Reading the interface between a nanobody and SdpR

The target is the bacterial transcriptional repressor SdpR: MSYLTEFFKIVSDETRLRIVILLAQGDLYVCQISGILNLSQPKVSKHLSKLRDLNYVVDERKEKYILYSLNLKDDVIKKLVQNIAENIEHYPVLSEDRKHLADKQIHLSQCKTKLPG

The starting binder is a nanobody: QVQLVESGGGLVQPGGSLRLSCAASGSISSNRVMGWYRQAPGKQRELVAHIFSLGGTNYADSVKGRFTISRDNAKNTVYLQMNSLKPEDTAVYYCNEGRQSILDVLAGIIDEDGSWGQGTQVTVSS

Here is the predicted structure of the unmutated complex.
Amino acid sequence: MSYLTEFFKIVSDETRLRIVILLAQGDLYVCQISGILNLSQPKVSKHLSKLRDLNYVVDERKEKYILYSLNLKDDVIKKLVQNIAENIEHYPVLSEDRKHLADKQIHLSQCKTKLPG
Amino acid sequence: QVQLVESGGGLVQPGGSLRLSCAASGSISSNRVMGWYRQAPGKQRELVAHIFSLGGTNYADSVKGRFTISRDNAKNTVYLQMNSLKPEDTAVYYCNEGRQSILDVLAGIIDEDGSWGQGTQVTVSS
Repeated sequence: MSYLTEFFKIVSDETRLRIVILLAQGDLYVCQISGILNLSQPKVSKHLSKLRDLNYVVDERKEKYILYSLNLKDDVIKKLVQNIAENIEHYPVLSEDRKHLADKQIHLSQCKTKLPG
Repeated sequence: QVQLVESGGGLVQPGGSLRLSCAASGSISSNRVMGWYRQAPGKQRELVAHIFSLGGTNYADSVKGRFTISRDNAKNTVYLQMNSLKPEDTAVYYCNEGRQSILDVLAGIIDEDGSWGQGTQVTVSS
């Protein structure tokens, strides 16, 4: 029970819910999350740190960038997150975030100063 | 390093179906993206489909609606269900794993440190 209430508490924040639903669709670098959400990288990193402290995400350094992945162990929580991601059209903020996944020019420009070439 | 072994290829008539399997020997981290590529004779290797650990998928336009990628994490196995096969689907199909963001996948970027299988031949011919 406390694991379940802890999860709902942490995702009650709109920004952290957006991050979780994005990562349910695939792994992302911090700079890419920042570009999709239109938030500063320090602000995104602060939210990711809270998720990482509870082991809901894992990070991995890949060259000079940090790749984030969901790390949801509980089957009920995994199914809940997957169900939200599959029904995203009912939630305008999450739908807009998904549209930004397709806009490679905006996301690449947010990361361009930190990517080689 | 991870070894990937493809199976399920063969000869099939146009309109037929095949199911490819890619078994991983060794430990695959749950955060690795798995994918299928194909290469026809005299052509460049091209993306067919990718799948992330929580089931996010991406398909080449040429196979959308006909092919389905899936994974069974308990078996460390990725599948490609190929329906409504056409002669132009004839190729060697390769399994791949890597550490990529979804945006890298959409941009066609391949993880240089990833692993490839040896390939399985699919032939669609009457």

Residues are numbered sequentially along each chain, without an antibody numbering scheme. The site on SdpR includes a helix end and loop spanning L23 to Y29, nearby Q32, a strand bearing E60 and K62, and helical residues L101 and H107. The nanobody approaches with all three binding loops, CDR1, CDR2 and CDR3. All structures and outcomes here come from computational prediction, and none is measured. Each design is compared with the current lead, initially the starting binder.

The first design substitutes G to D at position 56 in CDR2, where glycine only grazes the target's A24 and Q25. Predicted affinity goes down, and the model cannot place the binder with confidence. Aspartate may crowd this spot or restrict a turn that needs glycine's flexibility. G56 stays.

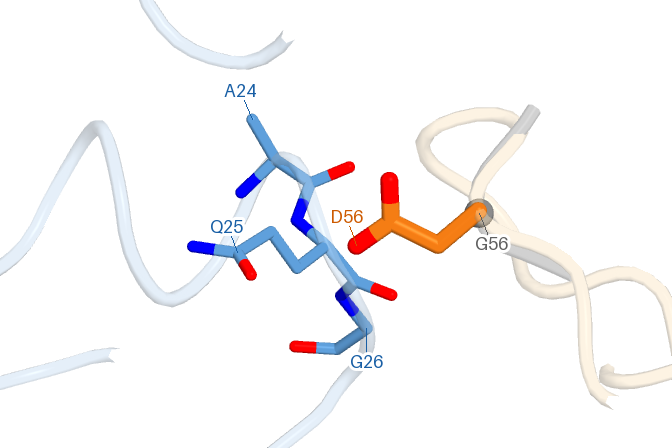
G to D at position 56, laid onto the earlier pose near target A24, Q25 and G26, with the old side chain gray, the new one orange and target residues blue. Each close-up shows one of several predicted models, with close polar atoms joined by dashes; the description keeps to bonds found in a majority of the models.

Next comes D to W at position 111 in CDR3, where aspartate forms a salt bridge with the target's K62. This form is predicted to perform worse than the current lead. Tryptophan lies against target K62 and E63, and the pose shifts, bringing binder D104 into a hydrogen bond with target Y29. The new contacts apparently do not repay the lost charge pair, so D111 stays.

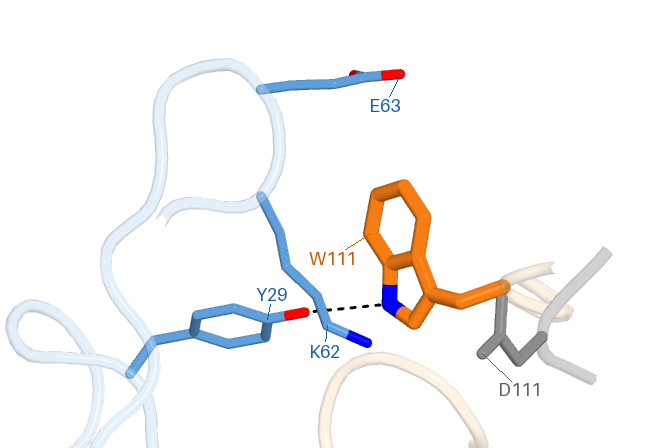
D to W at position 111, with target Y29, K62 and E63.

Another CDR3 design makes the substitution D to S at position 104, whose aspartate just brushes the target's Y29 and Q32. The prediction points to a large loss of affinity, and no reliable pose emerges. Such faint contacts do not explain the drop, and the substitution is set aside.

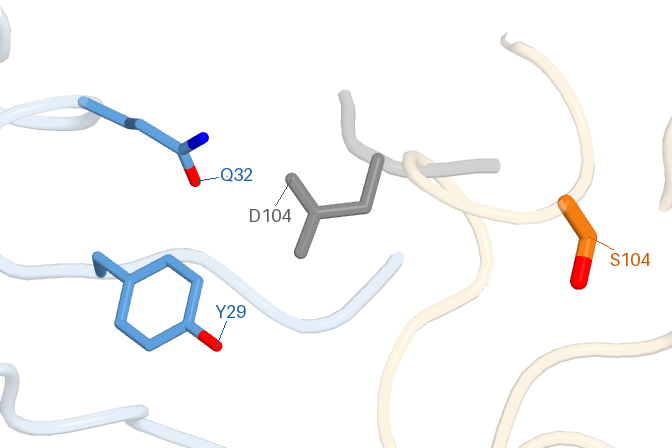
D to S at position 104, laid onto the earlier pose beside target Y29 and Q32.

Back in CDR2, the substitution is L to K at position 54. Leucine rests on the target's L70 and K78, and its backbone hydrogen-bonds to Q82. The model estimates that binding diminishes. The pose moves, leaving lysine only skimming target V58, S69, L70 and N71. A long, positive side chain may be unwelcome near the target's K78, and the current lead stands.

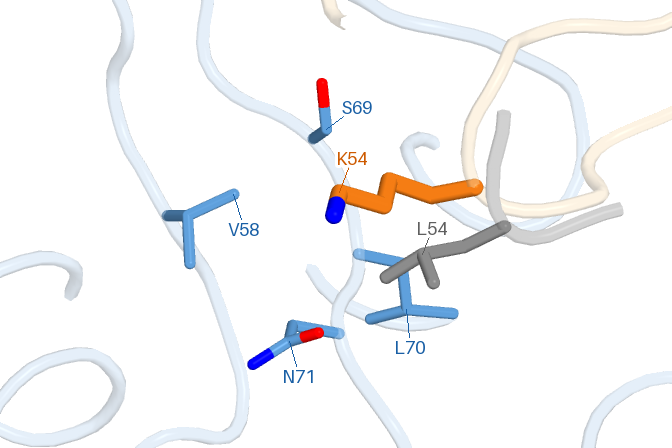
L to K at position 54, with the old binder laid onto the new pose near target V58, S69, L70 and N71.

The next design has L to I at position 103 in CDR3, where leucine sits against the target's L28, Q32, L101 and H107. Predicted affinity goes up, and this becomes the current lead. Isoleucine keeps those contacts except H107, so added contact is not the explanation. Its branch close to the backbone may fit this partly hydrophobic patch better or steady the loop.

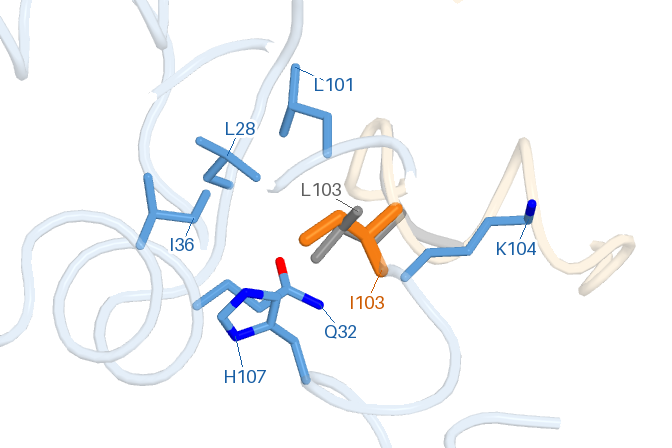
L to I at position 103, among target L28, Q32, L101 and H107.

Then comes I to V at position 103, shortening the side chain that meets the target's L28, Q32 and L101. This form is predicted to perform on a par with the current lead. Valine gives up target L28 and touches H107, while binder L106 gains contact with target L101. Valine and isoleucine branch alike, which may be why either serves. Isoleucine stays.

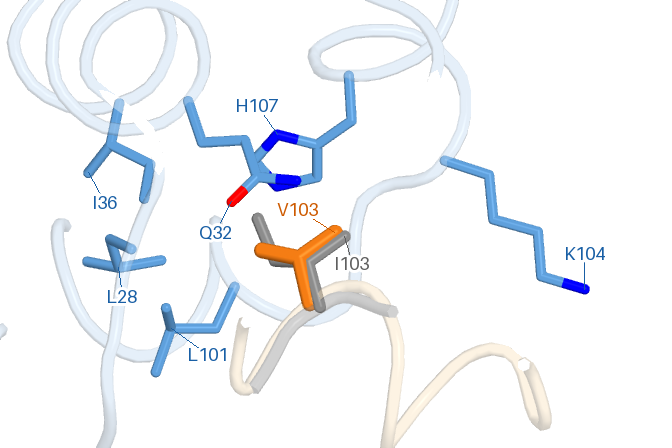
I to V at position 103, among target L28, Q32, L101 and H107.

The following substitution is L to S at position 54. In the current lead, this leucine touches the target's K78 and makes a backbone hydrogen bond to Q82. The prediction indicates an affinity gain, and serine is carried forward. It nestles against target A24 and L70 and hydrogen-bonds to the backbone of L23 and A24. Helix ends expose backbone groups that lack partners, and a short hydroxyl side chain probably suits them better than leucine or lysine does.

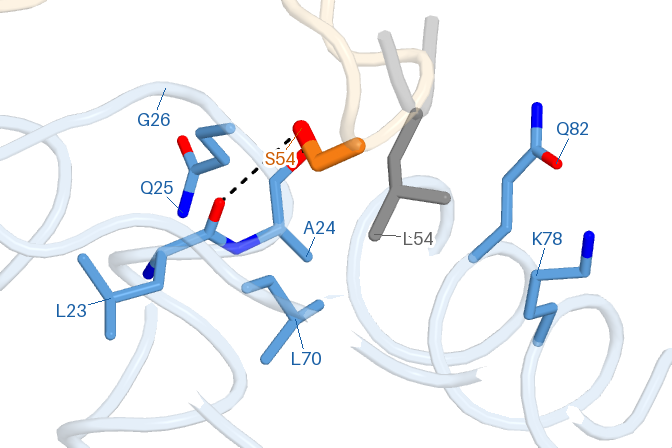
L to S at position 54, with target L23, A24, L70, K78 and Q82.

The next design tries D to H at position 104, where aspartate lightly touches the target's Y29, Q32 and T113. The model estimates that binding diminishes sharply, and it finds no dependable pose. Histidine is larger and lacks the negative charge, but smaller serine also fared badly, so bulk alone is an unlikely cause. D104 stays.

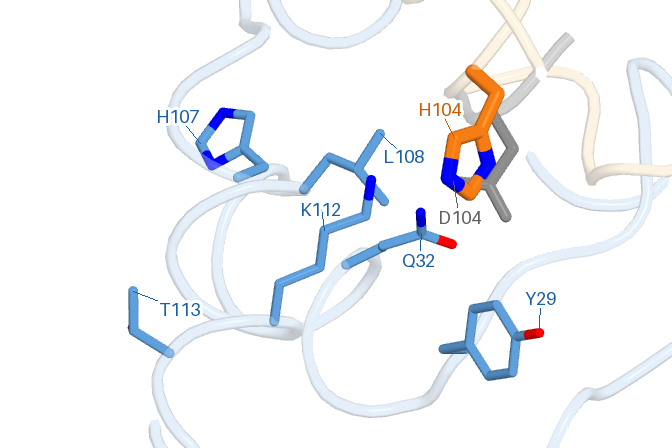
D to H at position 104, near target Y29, Q32, H107 and T113.

One design combines V to Q at position 33, I to V at position 103 and L to I at position 106. Binder V33, in CDR1, has no steady target contact. Binder I103 now meets the target's L28, Q32, L101 and H107, and binder L106 meets target L101. Predicted affinity goes up, and all three substitutions enter the current lead. Glutamine hydrogen-bonds to target D27, valine loses L28, and isoleucine reaches A102 as well as L101. Valine alone made little difference earlier, which hints at the other two, but neither can be credited separately.

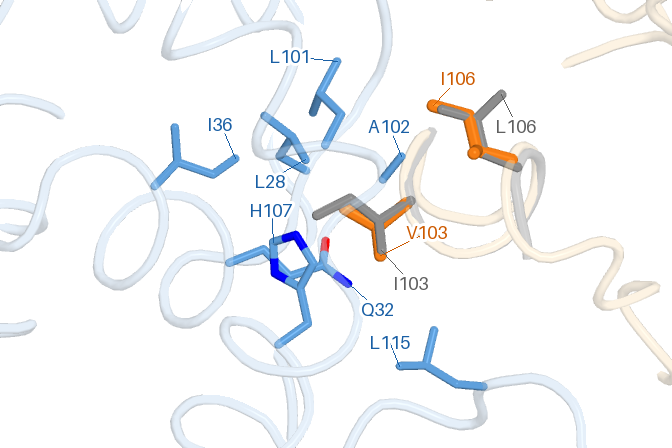
I to V at position 103 and L to I at position 106, with target L28, Q32, L101, A102 and H107.

Another combines N to Y at position 31, R to I at position 99 and I to F at position 106. Binder N31 hydrogen-bonds to the target's E60. Binder R99 lies against E60, forms a salt bridge with it and makes a backbone hydrogen bond to K62, while binder I106 touches target L101 and A102. This form is predicted to perform worse than the current lead and is dropped. Tyrosine finds no steady partner, isoleucine merely rests on target K62, and phenylalanine keeps its predecessor's contacts. Binder S54 also loses target A24, and binder V103 loses target L101. The lost polar bonds may matter, but no single substitution can be blamed.

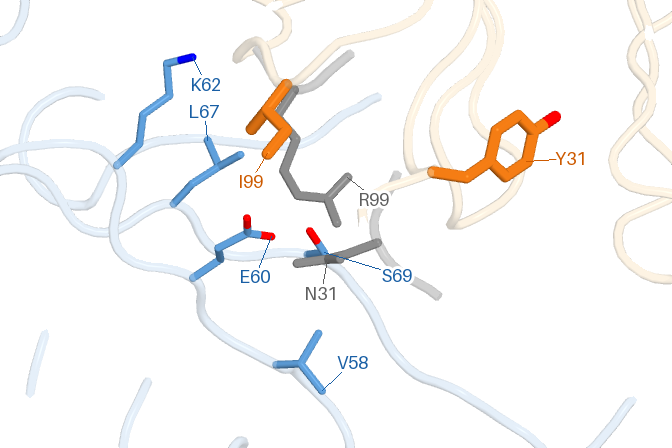
R to I at position 99 and N to Y at position 31, near target E60, K62 and L67.

A CDR3 design brings together S to M at position 101, I to K at position 102 and A to V at position 107. Binder S101 touches the target's Y29 and hydrogen-bonds to Q32. Binder I102 lies against target Q25, G26, L28 and L101 and pairs backbone to backbone with D27, while binder A107 has no steady contact. The prediction points to a large loss of affinity, with no trustworthy pose, and none is kept. Removing a hydroxyl and putting a charge into a packed position are both plausible causes, though the effects cannot be separated.

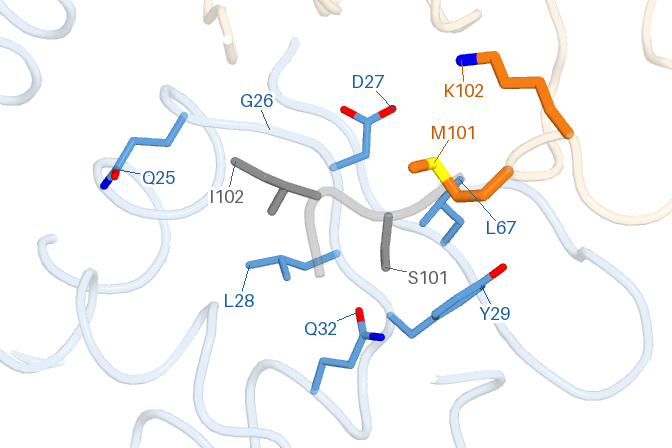
S to M at position 101 and I to K at position 102, laid onto the earlier pose near target D27, L28, Y29 and Q32.

Next is I to V at position 110, a CDR3 residue with no steady target contact. The model estimates that binding is essentially unchanged. Valine makes no steady contact either, as might be expected of a mild change away from the interface. I110 stays.

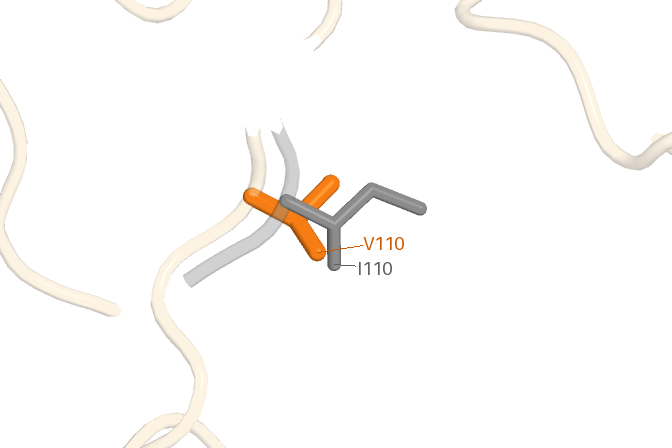
I to V at position 110, with no target residue close enough to be drawn.

In CDR2, the substitution is F to L at position 52, whose ring lies on the target's G26 and D27. Predicted affinity goes far down. Leucine touches only target G26, while binder S54 loses target A24 and binder I102 loses target Q25. Glycine leaves its backbone exposed, and a flat ring probably covers it well while holding neighboring contacts in place. F52 stays.

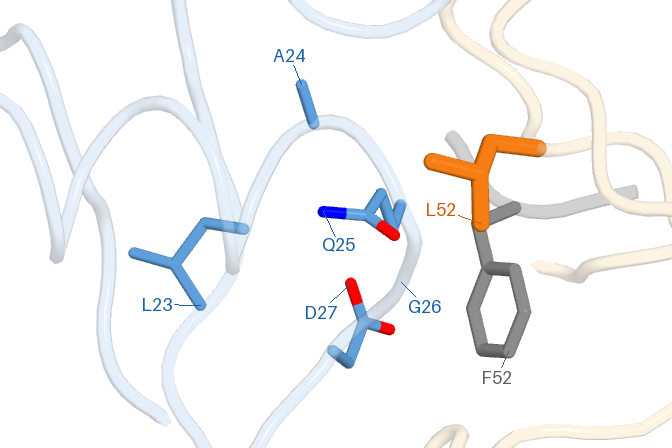
F to L at position 52, beside target A24, Q25, G26 and D27.

The next design has R to K at position 99, where arginine engages the target's E60 through packing and a salt bridge, and K62 through a backbone hydrogen bond. This form is predicted to perform about as well as the current lead. Lysine reproduces all these interactions, which likely explains the tie. Arginine stays.

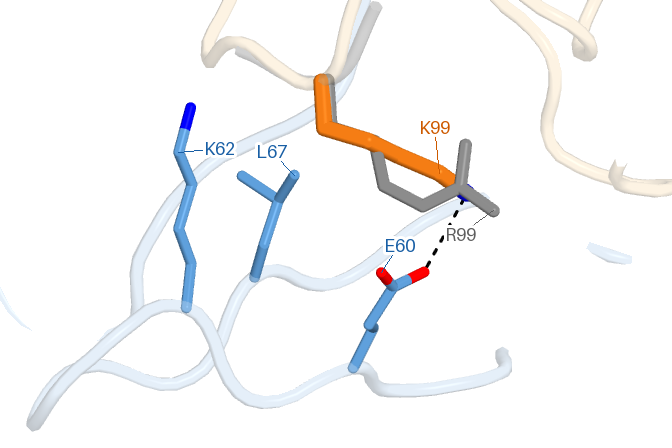
R to K at position 99, with target E60, K62 and L67.

Then comes R to F at position 99, replacing the same partner of the target's E60 and K62 with an uncharged ring. The prediction suggests little effect on affinity, and arginine again stays. Phenylalanine loses the salt bridge but lies against target E60, K62 and L67 and retains the backbone hydrogen bond. Packing can apparently stand in for charge here.

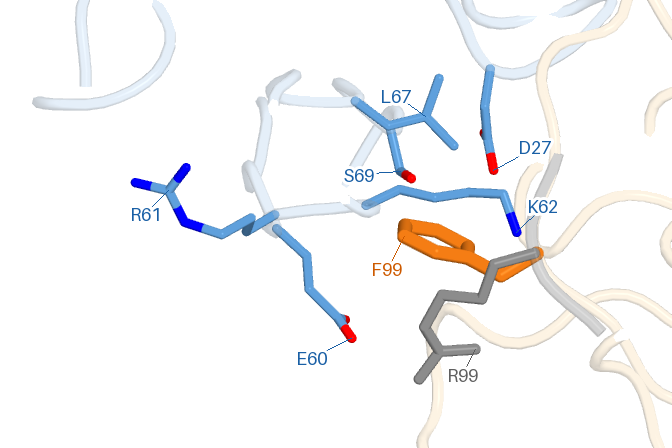
R to F at position 99, near target E60, K62 and L67.

Another design substitutes D to G at position 104, where aspartate grazes the target's Y29 and Q32. The model estimates that binding diminishes greatly, again without a convincing pose, so D104 stays. Serine, histidine and glycine all remove the carboxylate, which may shape CDR3 or attract the target at longer range. The direct contacts leave this unresolved.

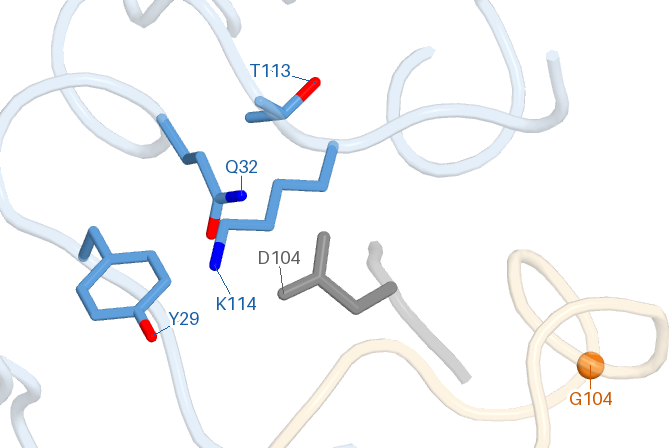
D to G at position 104, laid onto the earlier pose near target Y29, Q32, T113 and K114.

The best design overall carries V to Q at position 33, L to S at position 54, L to V at position 103 and L to I at position 106. It has a confidently modelled interface and is predicted to bind far better than the starting nanobody.

Its sequence is: QVQLVESGGGLVQPGGSLRLSCAASGSISSNRQMGWYRQAPGKQRELVAHIFSSGGTNYADSVKGRFTISRDNAKNTVYLQMNSLKPEDTAVYYCNEGRQSIVDVIAGIIDEDGSWGQGTQVTVSS

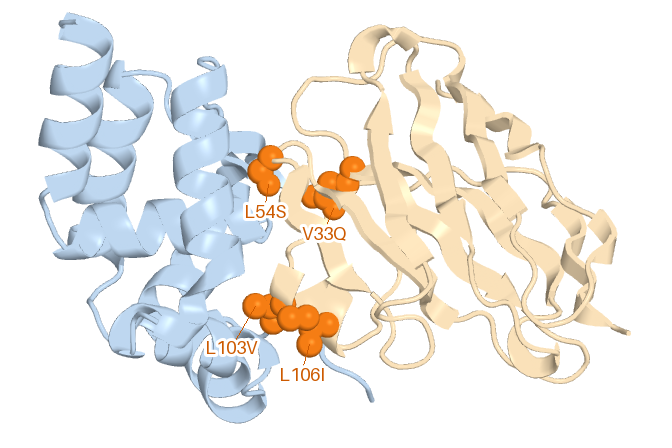
The whole final complex, with the target pale blue, the binder pale orange and side chains that differ from the start shown as orange spheres.

The predictions favor a binder that fits closely around the target's L23 to Y29. That means an aromatic ring at binder position 52 over target G26 and D27, and a small hydroxyl side chain at binder position 54 for the helix end. Binder Q33, S101 and I102 add hydrogen bonds to target D27 and Q32, though none was tested alone. Near target L101, the predictions favor isoleucine or valine at binder position 103, with hydrophobic I106 alongside.

On the target's strand, binder N31 hydrogen-bonds to E60, and the predictions favor aspartate at binder position 111 opposite K62. Binder position 99 accepts arginine, lysine or phenylalanine, each keeping the backbone bond to target K62. The changes to avoid in the binder are lysine at 54, leucine at 52, aspartate at 56, tryptophan at 111 and replacement of D104, which matters far more in these predictions than its light contacts suggest.